Researcher: The target is the UPF0297 protein JR334_04870, or possibly one domain of it: MPEEFESTMQFSSEELQEEKVREVIKQVFEALEEKGYSPANQLVGYLLSGDPAYITSYNNARTIISTLERDEIVKVLLNSYLRTKTASE

The starting binder is a nanobody: QVQLVETGGGLVQPGGSLRLSCTASGFTVIDYDMDWVRQAPGKGLEWLSSIKKNGDATTYADSVKGRFTISRDNAKNTLYLQMNSLQPDDTAVYFCARLHSYSNDNGKEYWGQGTQVTVSS

The two are predicted to dock like this:
Amino acid sequence: MPEEFESTMQFSSEELQEEKVREVIKQVFEALEEKGYSPANQLVGYLLSGDPAYITSYNNARTIISTLERDEIVKVLLNSYLRTKTASE
Amino acid sequence: QVQLVETGGGLVQPGGSLRLSCTASGFTVIDYDMDWVRQAPGKGLEWLSSIKKNGDATTYADSVKGRFTISRDNAKNTLYLQMNSLQPDDTAVYFCARLHSYSNDNGKEYWGQGTQVTVSS
Repeated sequence: MPEEFESTMQFSSEELQEEKVREVIKQVFEALEEKGYSPANQLVGYLLSGDPAYITSYNNARTIISTLERDEIVKVLLNSYLRTKTASE
Repeated sequence: QVQLVETGGGLVQPGGSLRLSCTASGFTVIDYDMDWVRQAPGKGLEWLSSIKKNGDATTYADSVKGRFTISRDNAKNTLYLQMNSLQPDDTAVYFCARLHSYSNDNGKEYWGQGTQVTVSS
């Protein structure tokens, strides 16, 4: 019986989660911008309230953003911001 | 014992299609967000697509949106990735995964062994 055949690998997914959040937010931002909203204002409204009405339904943006939890989004944004501090100096 | 097994990889010509399968054991795939990820030669991991637990909501990276489709067959406990219009840049090892998220079992991730997809004439 091959002992190595069915091993399940485990990886750290922190970088993947950041990539996933970035892709979703970019798509939502672009949809909001195309519909004439201020994307930052609408995203802040959504993140603070949890009300999906802040996010346009255009290009499935409302559905897409709902696939992520808001605290996941905020965590990724904070980590991304704090990690870039040395680049701006 | 959680296991994920990918199948369906292989050699395909540019413009061709493949359907990858990921059969799960030790858990029910509809109860978790499930993901497809790939790793091209000499590169890091790239997230491709997710399907939301207990529903049909899906997301895609821009690089595959419109060409790839994630789906799930709950009766077979199997996740799929339909890949169309394949190009040489799609050459990679493809993994299905149950990644960490607040909506999944926190802190635990499970990956399959991967299946090779090679797009070449």

Numbering is sequential along each chain. How does the nanobody sit?

Modeller: Every structure and binding effect here is computed, not measured. The nanobody rests its framework against the target's helices. Binder V37, L45, F95 and W111 cover target M9 and L16, while binder W47 lies against target K20 and E23. Target K20 also makes a salt bridge to binder D35 in CDR1 and a hydrogen bond to S50 in CDR2. Further along CDR2, K52 pairs with target E69, and T59 nestles against target V24, I64 and T67. In CDR3, Y102 meets the acidic target residues E69, D71 and E72.

Researcher: What does K52R/L99G/Y110F do to the binder?

Modeller: It is strongly disfavored by the calculation. No reliable pose emerges, so the fate of the salt bridge to target E69 is unknown. Arginine keeps the charge but changes its reach, and glycine may loosen CDR3, although binder L99 and Y110 had little contact to lose.

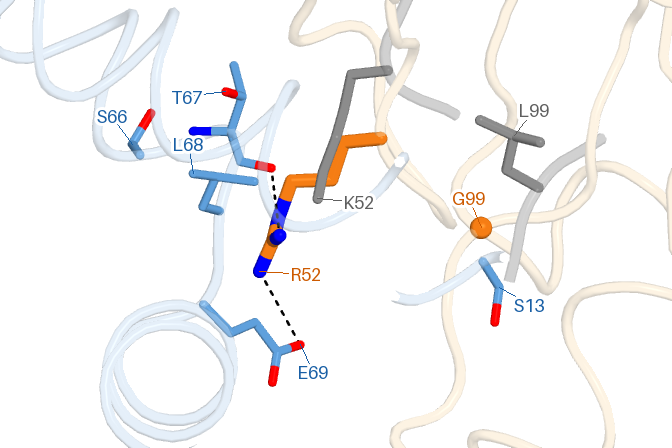
K52R and L99G are shown near target S13, T67 and E69, with old side chains gray, new ones orange and target residues blue. Only one of the repeated predictions is pictured each time, with dashes for its possible hydrogen bonds; the text counts only contacts that most of the models share.

Researcher: And K52E/H100L/Y102K?

Modeller: That comes out far behind the start in the prediction, with no settled placement. Glutamate at binder 52 would face target E69 with a like charge, and position 102 gives up its aromatic packing. Either could contribute, as could replacing H100 in CDR3.

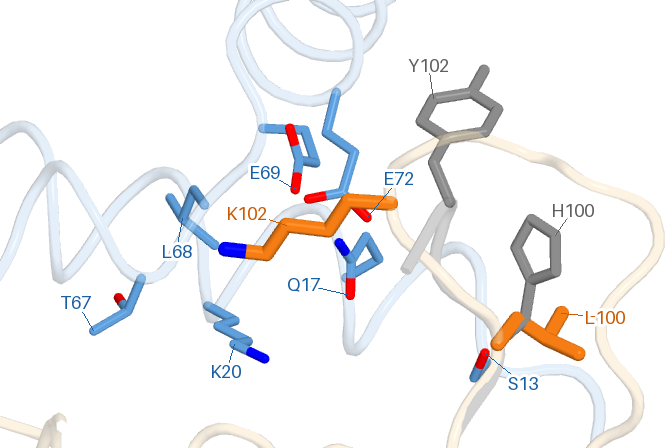
Y102K and H100L are overlaid on the earlier pose, near target S13, Q17, E69 and E72.

Researcher: How about L99T/Y102F?

Modeller: The pair underperforms in silico. Phenylalanine keeps the ring that lay against the target's acidic patch, while threonine replaces a leucine that only grazed target S13. The pose is uncertain, and the contacts don't explain the loss.

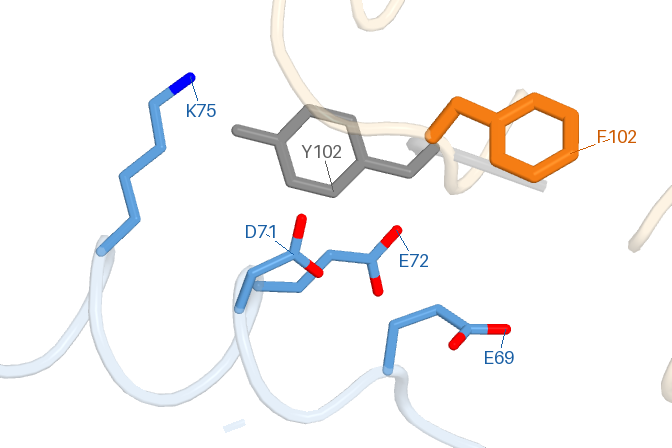
Y102F is shown with target E69, D71, E72 and K75.

Researcher: What happens with D35Y/K52S/Y110H?

Modeller: It is predicted to be damaging. The swaps remove the charged partners of both target K20 and E69, a plausible cause, though there is no dependable pose to check it against.

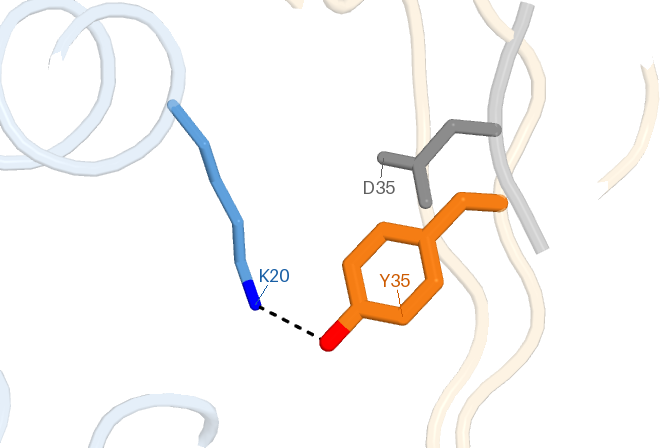
D35Y is shown beside target K20.

Researcher: And S50I/T59Y/Y102R?

Modeller: The calculation disfavors it heavily and cannot place the binder. Isoleucine lacks the hydroxyl that bonded to target K20, and tyrosine may crowd the site around target V24 and I64. Arginine looks suited to the acidic patch, but it does not rescue this combination.

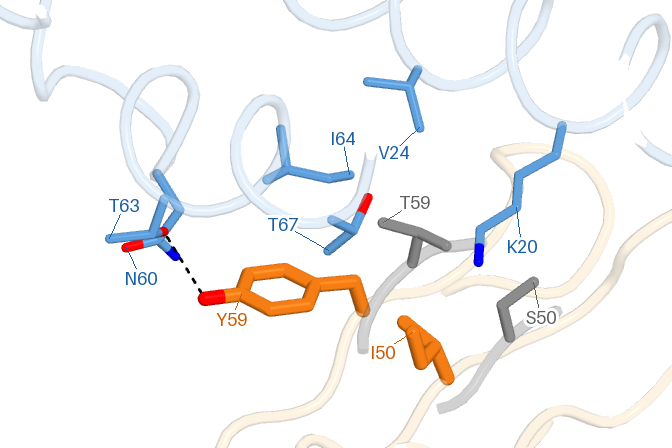
T59Y and S50I appear with target K20, V24, I64 and T67.

Researcher: What about D35N/D56G?

Modeller: It is predicted to be tolerated, about level with the start, which remains the running best. Neutral N35 only brushes target K20, and binder Y102 loses its backbone hydrogen bond to target E72. Position 56 in CDR2 makes no lasting contact either way. The salt bridge from binder 35 therefore seems dispensable here.

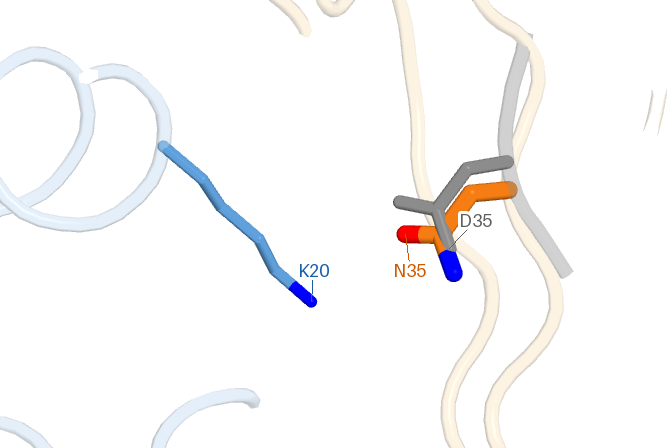
D35N is shown beside target K20.

Researcher: How does K52Y/N54K/Y102L fare?

Modeller: It comes out even in the prediction and is not kept. In a shifted pose, binder Y52 still touches target T67 but loses the salt bridge, K54 bonds to the backbone of target S66, and L102 holds on to target E72. Binder K65 gains a salt bridge to target E23, while binder S50 loses its bond to target K20. Gains and losses may cancel.

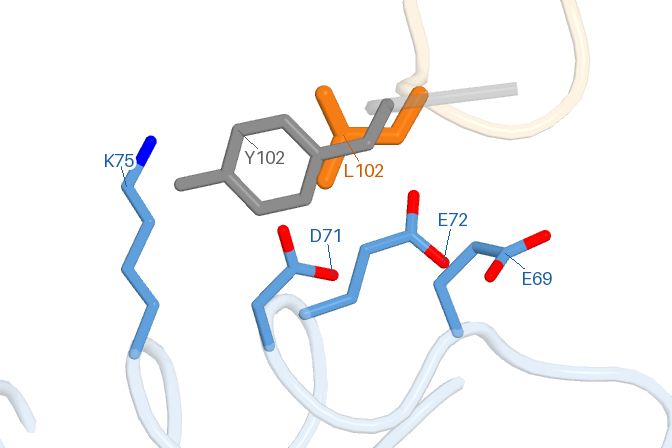
Y102L appears with target E69, D71, E72 and K75.

Researcher: And S50Y/T59R?

Modeller: It underperforms badly in silico, leaving no trustworthy pose. Two small CDR2 residues, one bonded to target K20 and one tucked against target V24, I64 and T67, become bulky. Crowding is a reasonable inference.

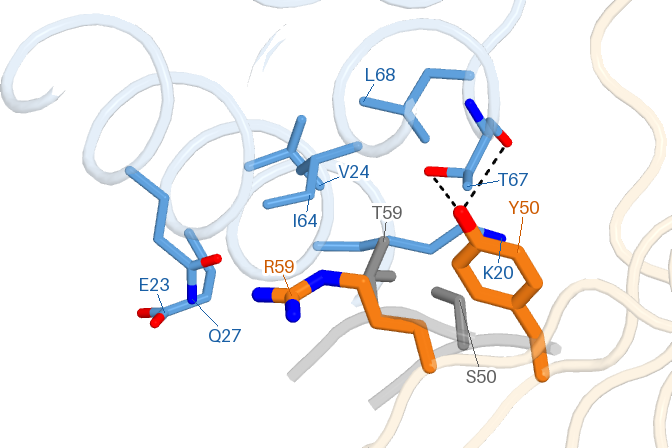
T59R and S50Y are shown near target K20, E23, V24 and I64.

Researcher: What does Y102L/D105P give?

Modeller: It comes out far ahead in the prediction and becomes the running best. The pose shifts, and binder L102 lies against target E14, Q17, E18 and E72, with backbone hydrogen bonds to target E72 and K75. Those polar side chains have hydrocarbon stems that can accommodate a leucine. Binder 105, previously without a steady partner, gains a backbone hydrogen bond to target Q10. Binder L99 and H100 engage target Q17, although the salt bridge to target E69 goes.

Proline may stiffen CDR3 in a useful shape. Y102L also appeared in a round that merely tied, so its value may depend on the accompanying swaps.

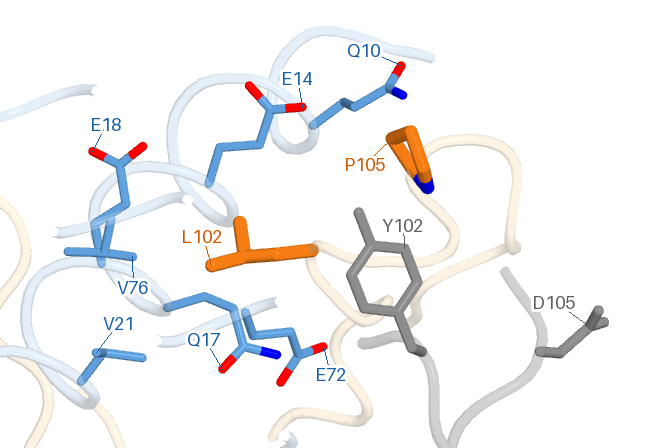
Y102L and D105P are shown near target Q10, E14, Q17, E18 and E72, with the old binder overlaid on the new pose.

Researcher: From there, what about T59K/L99Q/L102Y?

Modeller: That is predicted to be severely damaging, and the placement becomes unreliable. It replaces both CDR3 leucines that touch target Q17 and puts a long, charged side chain near the nonpolar target V24 and I64. Their effects cannot be separated.

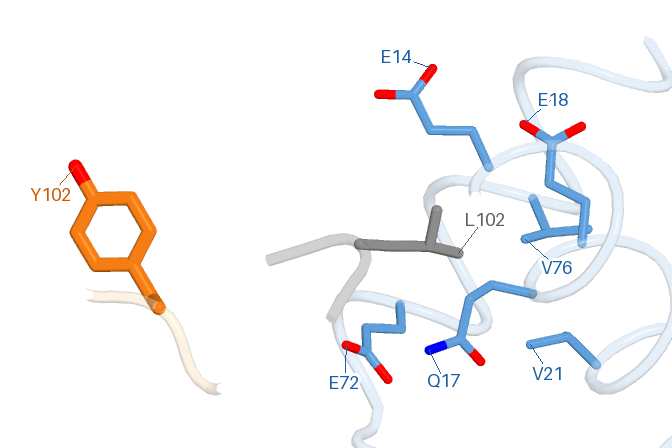
L102Y is overlaid on the earlier pose, among target E14, Q17, E18 and E72.

Researcher: And T59R/P105N?

Modeller: It falls far behind in the prediction, without a clear pose. Arginine may fit poorly where threonine sat against target V24 and I64. Asparagine could in principle keep the backbone bond to target Q10, but it lacks proline's rigidity.

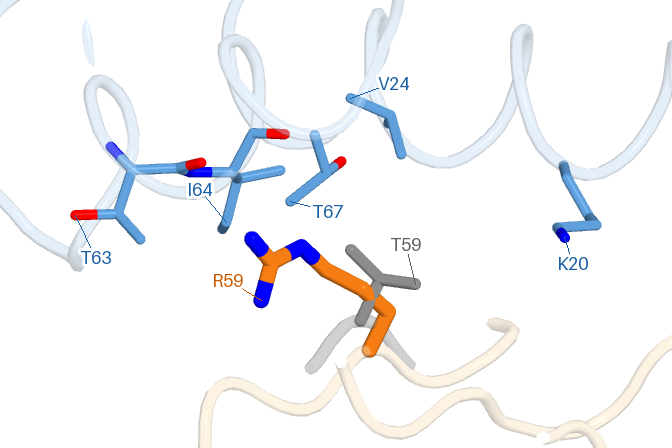
T59R appears with target K20, V24, I64 and T67.

Researcher: How does S50Q/H100N/L102D do?

Modeller: The calculation strongly disfavors it and finds no convincing arrangement. Aspartate would put negative charge among target E14, E18 and E72, probably trading packing for repulsion. The other swaps alter residues that hydrogen-bond to target K20, S13 and Q17.

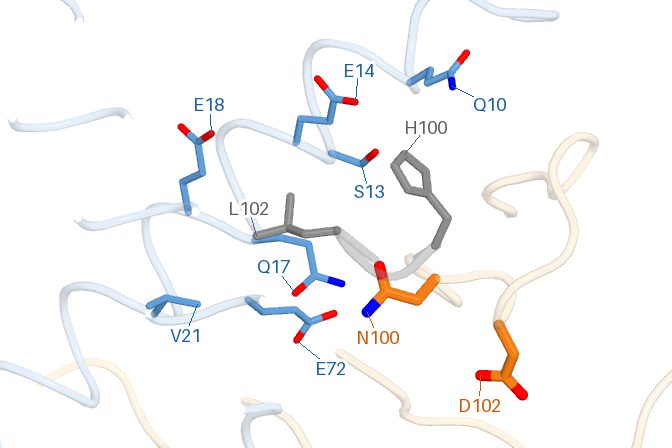
L102D and H100N are overlaid on the earlier pose, near target S13, E14, Q17, E18 and E72.

Researcher: What of T58Y/L99V/L102N?

Modeller: It underperforms by a wide margin in silico, with the pose unresolved. Shortening binder 99 and making 102 polar may weaken packing around target Q17. Tyrosine also adds bulk at a CDR2 position that scarcely reached target I64.

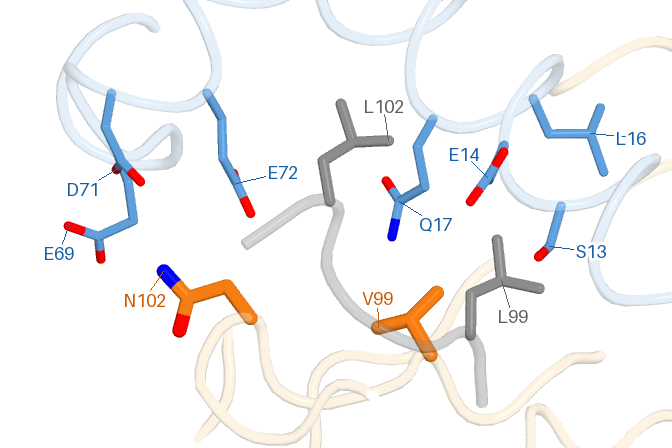
L102N and L99V are overlaid on the earlier pose, near target S13, E14, Q17 and E72.

Researcher: And L99I/L102I?

Modeller: It comes out behind in the prediction. Binder I99 touches target S13 as well as Q17, but binder I102 lies only against target Q17 and K75, giving up E14, E18 and E72. Binder K52 leaves target T67, and binder S103 loses its backbone bond to target E72. With hydrophobicity nearly unchanged, side-chain shape seems to matter.

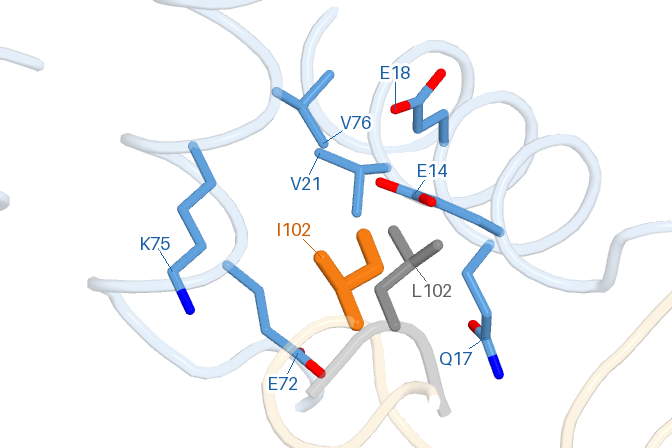
L102I is shown among target E14, Q17, E18, E72 and K75.

Researcher: What happens with T59Y/H100Y/E109L?

Modeller: It is heavily disfavored by the calculation, which yields no firm pose. Binder 59 again grows, tyrosine may disturb the fit of binder 100 against target S13, E14 and Q17, and leucine's side chain cannot replace the hydrogen bond from binder E109 to target S13.

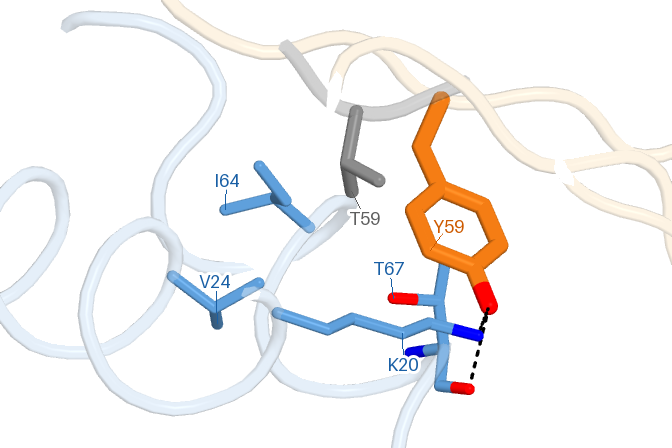
T59Y appears with target K20, V24, I64 and T67.

Researcher: How about S101P/S103T/E109S?

Modeller: This trio outperforms the running best in silico and is carried forward. Binder S109 keeps the hydrogen bond to target S13 and adds a backbone one to target Q10. Binder T103 exchanges hydrogen bonds for packing against target D71 and E72. Binder 101 still only skims the target, so any benefit from proline probably lies in loop shape. In the framework, L45 gains contact with target M9, and W47 with target E19. No single swap can take the credit.

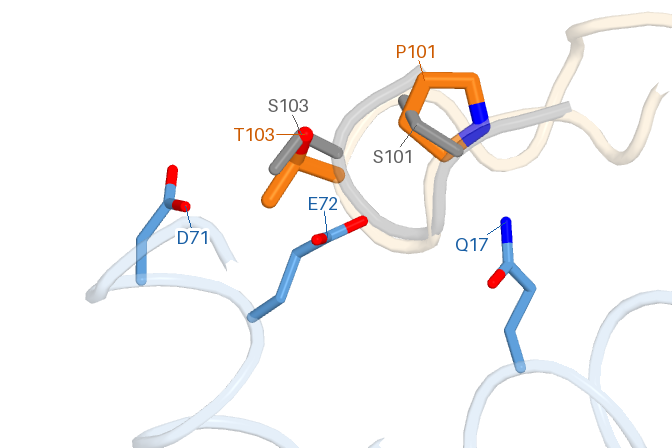
S103T and S101P are shown near target Q17, D71 and E72.

Researcher: And A57I/T103S/S109D?

Modeller: The calculation neither favors nor disfavors it, so the running best stands. In CDR2, I57 settles against target T63 and T67, which alanine hardly reached. Binder S103 trades packing for its backbone bond to target E72, and binder D109 holds target S13 but not Q10. Losses elsewhere, including a salt bridge from binder K52 to target E69 that had re-formed, may offset the gains.

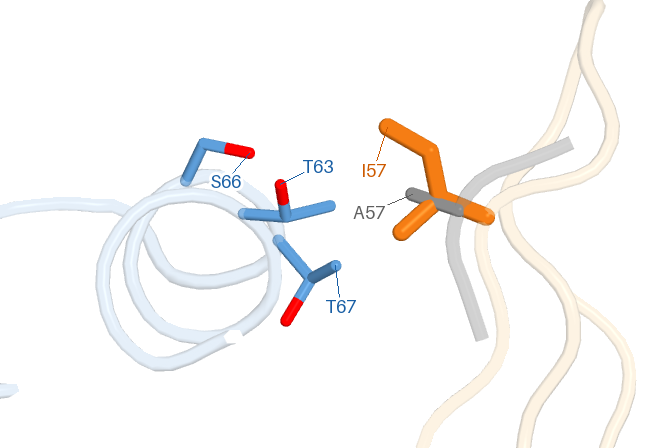
A57I appears with target T63, S66 and T67.

Researcher: What about G55S/A57I/T103S?

Modeller: It is favored by the calculation and becomes the running best. Binder I57 again covers target T63 and T67, where it can meet threonine methyl groups, and binder S103 bonds to target E72. The salt bridge to target E69 goes, as does the contact between binder L45 and target M9. Unlike the previous round, this one retains binder S109 and adds S55, which has no stable target contact. Either difference could matter, and the contacts don't settle which.

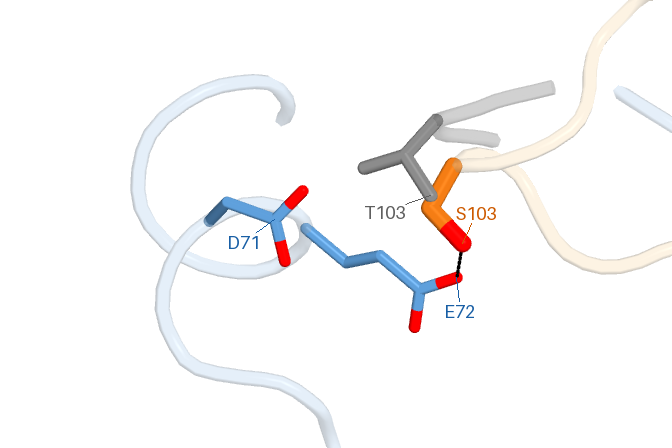
T103S is shown beside target D71 and E72.

Researcher: How does D35V/H100N/S109Y fare?

Modeller: It is predicted to be severely damaging, so the running best is unchanged. Valine cannot make the salt bridge from binder 35 to target K20, though losing that bridge was tolerated earlier with asparagine. In CDR3, replacing H100 may disturb its backbone bond to target Q17, and tyrosine may be too bulky where S109 bonded to target S13. With no reliable pose, these causes cannot be told apart.

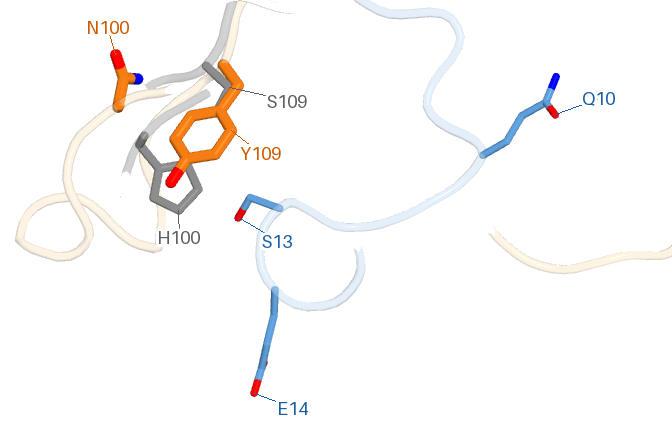
S109Y and H100N are shown near target Q10, S13 and E14.

Researcher: Which design is best overall?

Modeller: The one from the G55S/A57I/T103S round, which comes out far ahead of the start in the prediction and has a confidently modelled interface. It carries G55S/A57I/S101P/Y102L/D105P/E109S, with position 103 back at serine: QVQLVETGGGLVQPGGSLRLSCTASGFTVIDYDMDWVRQAPGKGLEWLSSIKKNSDITTYADSVKGRFTISRDNAKNTLYLQMNSLQPDDTAVYFCARLHPLSNPNGKSYWGQGTQVTVSS

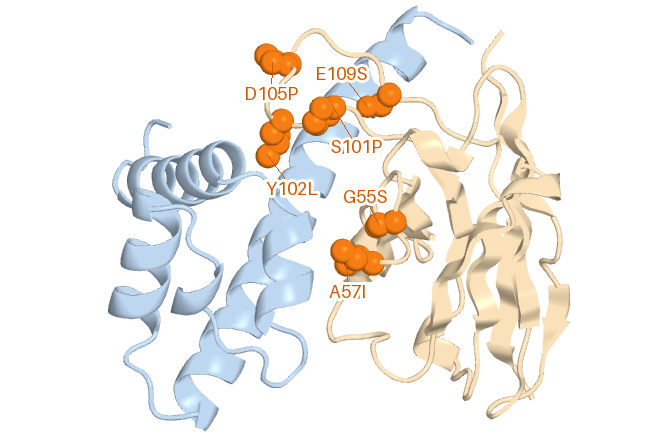
The final complex is shown with the target pale blue, the binder pale orange and side chains that differ from the start as orange spheres.

Researcher: So what does this target want from a binder?

Modeller: The predictions favor a hydrophobic framework face, with binder V37, L45 and W111 over target L16, and W47 against target E19, K20 and E23. In CDR3, they favor leucines at 99 and 102 and histidine at 100 around target Q17, backbone bonds to target E72 and K75, and a polar residue at 109 for target S13. Prolines at binder 101 and 105 may hold that arrangement. In CDR2, the favored designs keep small hydroxyl side chains at 50 and 59, with room for isoleucine at 57. Aspartate at binder 35 suits target K20, though asparagine is tolerated in one combination.

The predictions disfavor combinations that enlarge binder 50 or 59, replace L99 or H100, or put a charged or small polar residue at 102. Even isoleucine in place of both leucines falls behind. Because every round combines swaps, these are patterns across variants, and the share of each position remains uncertain.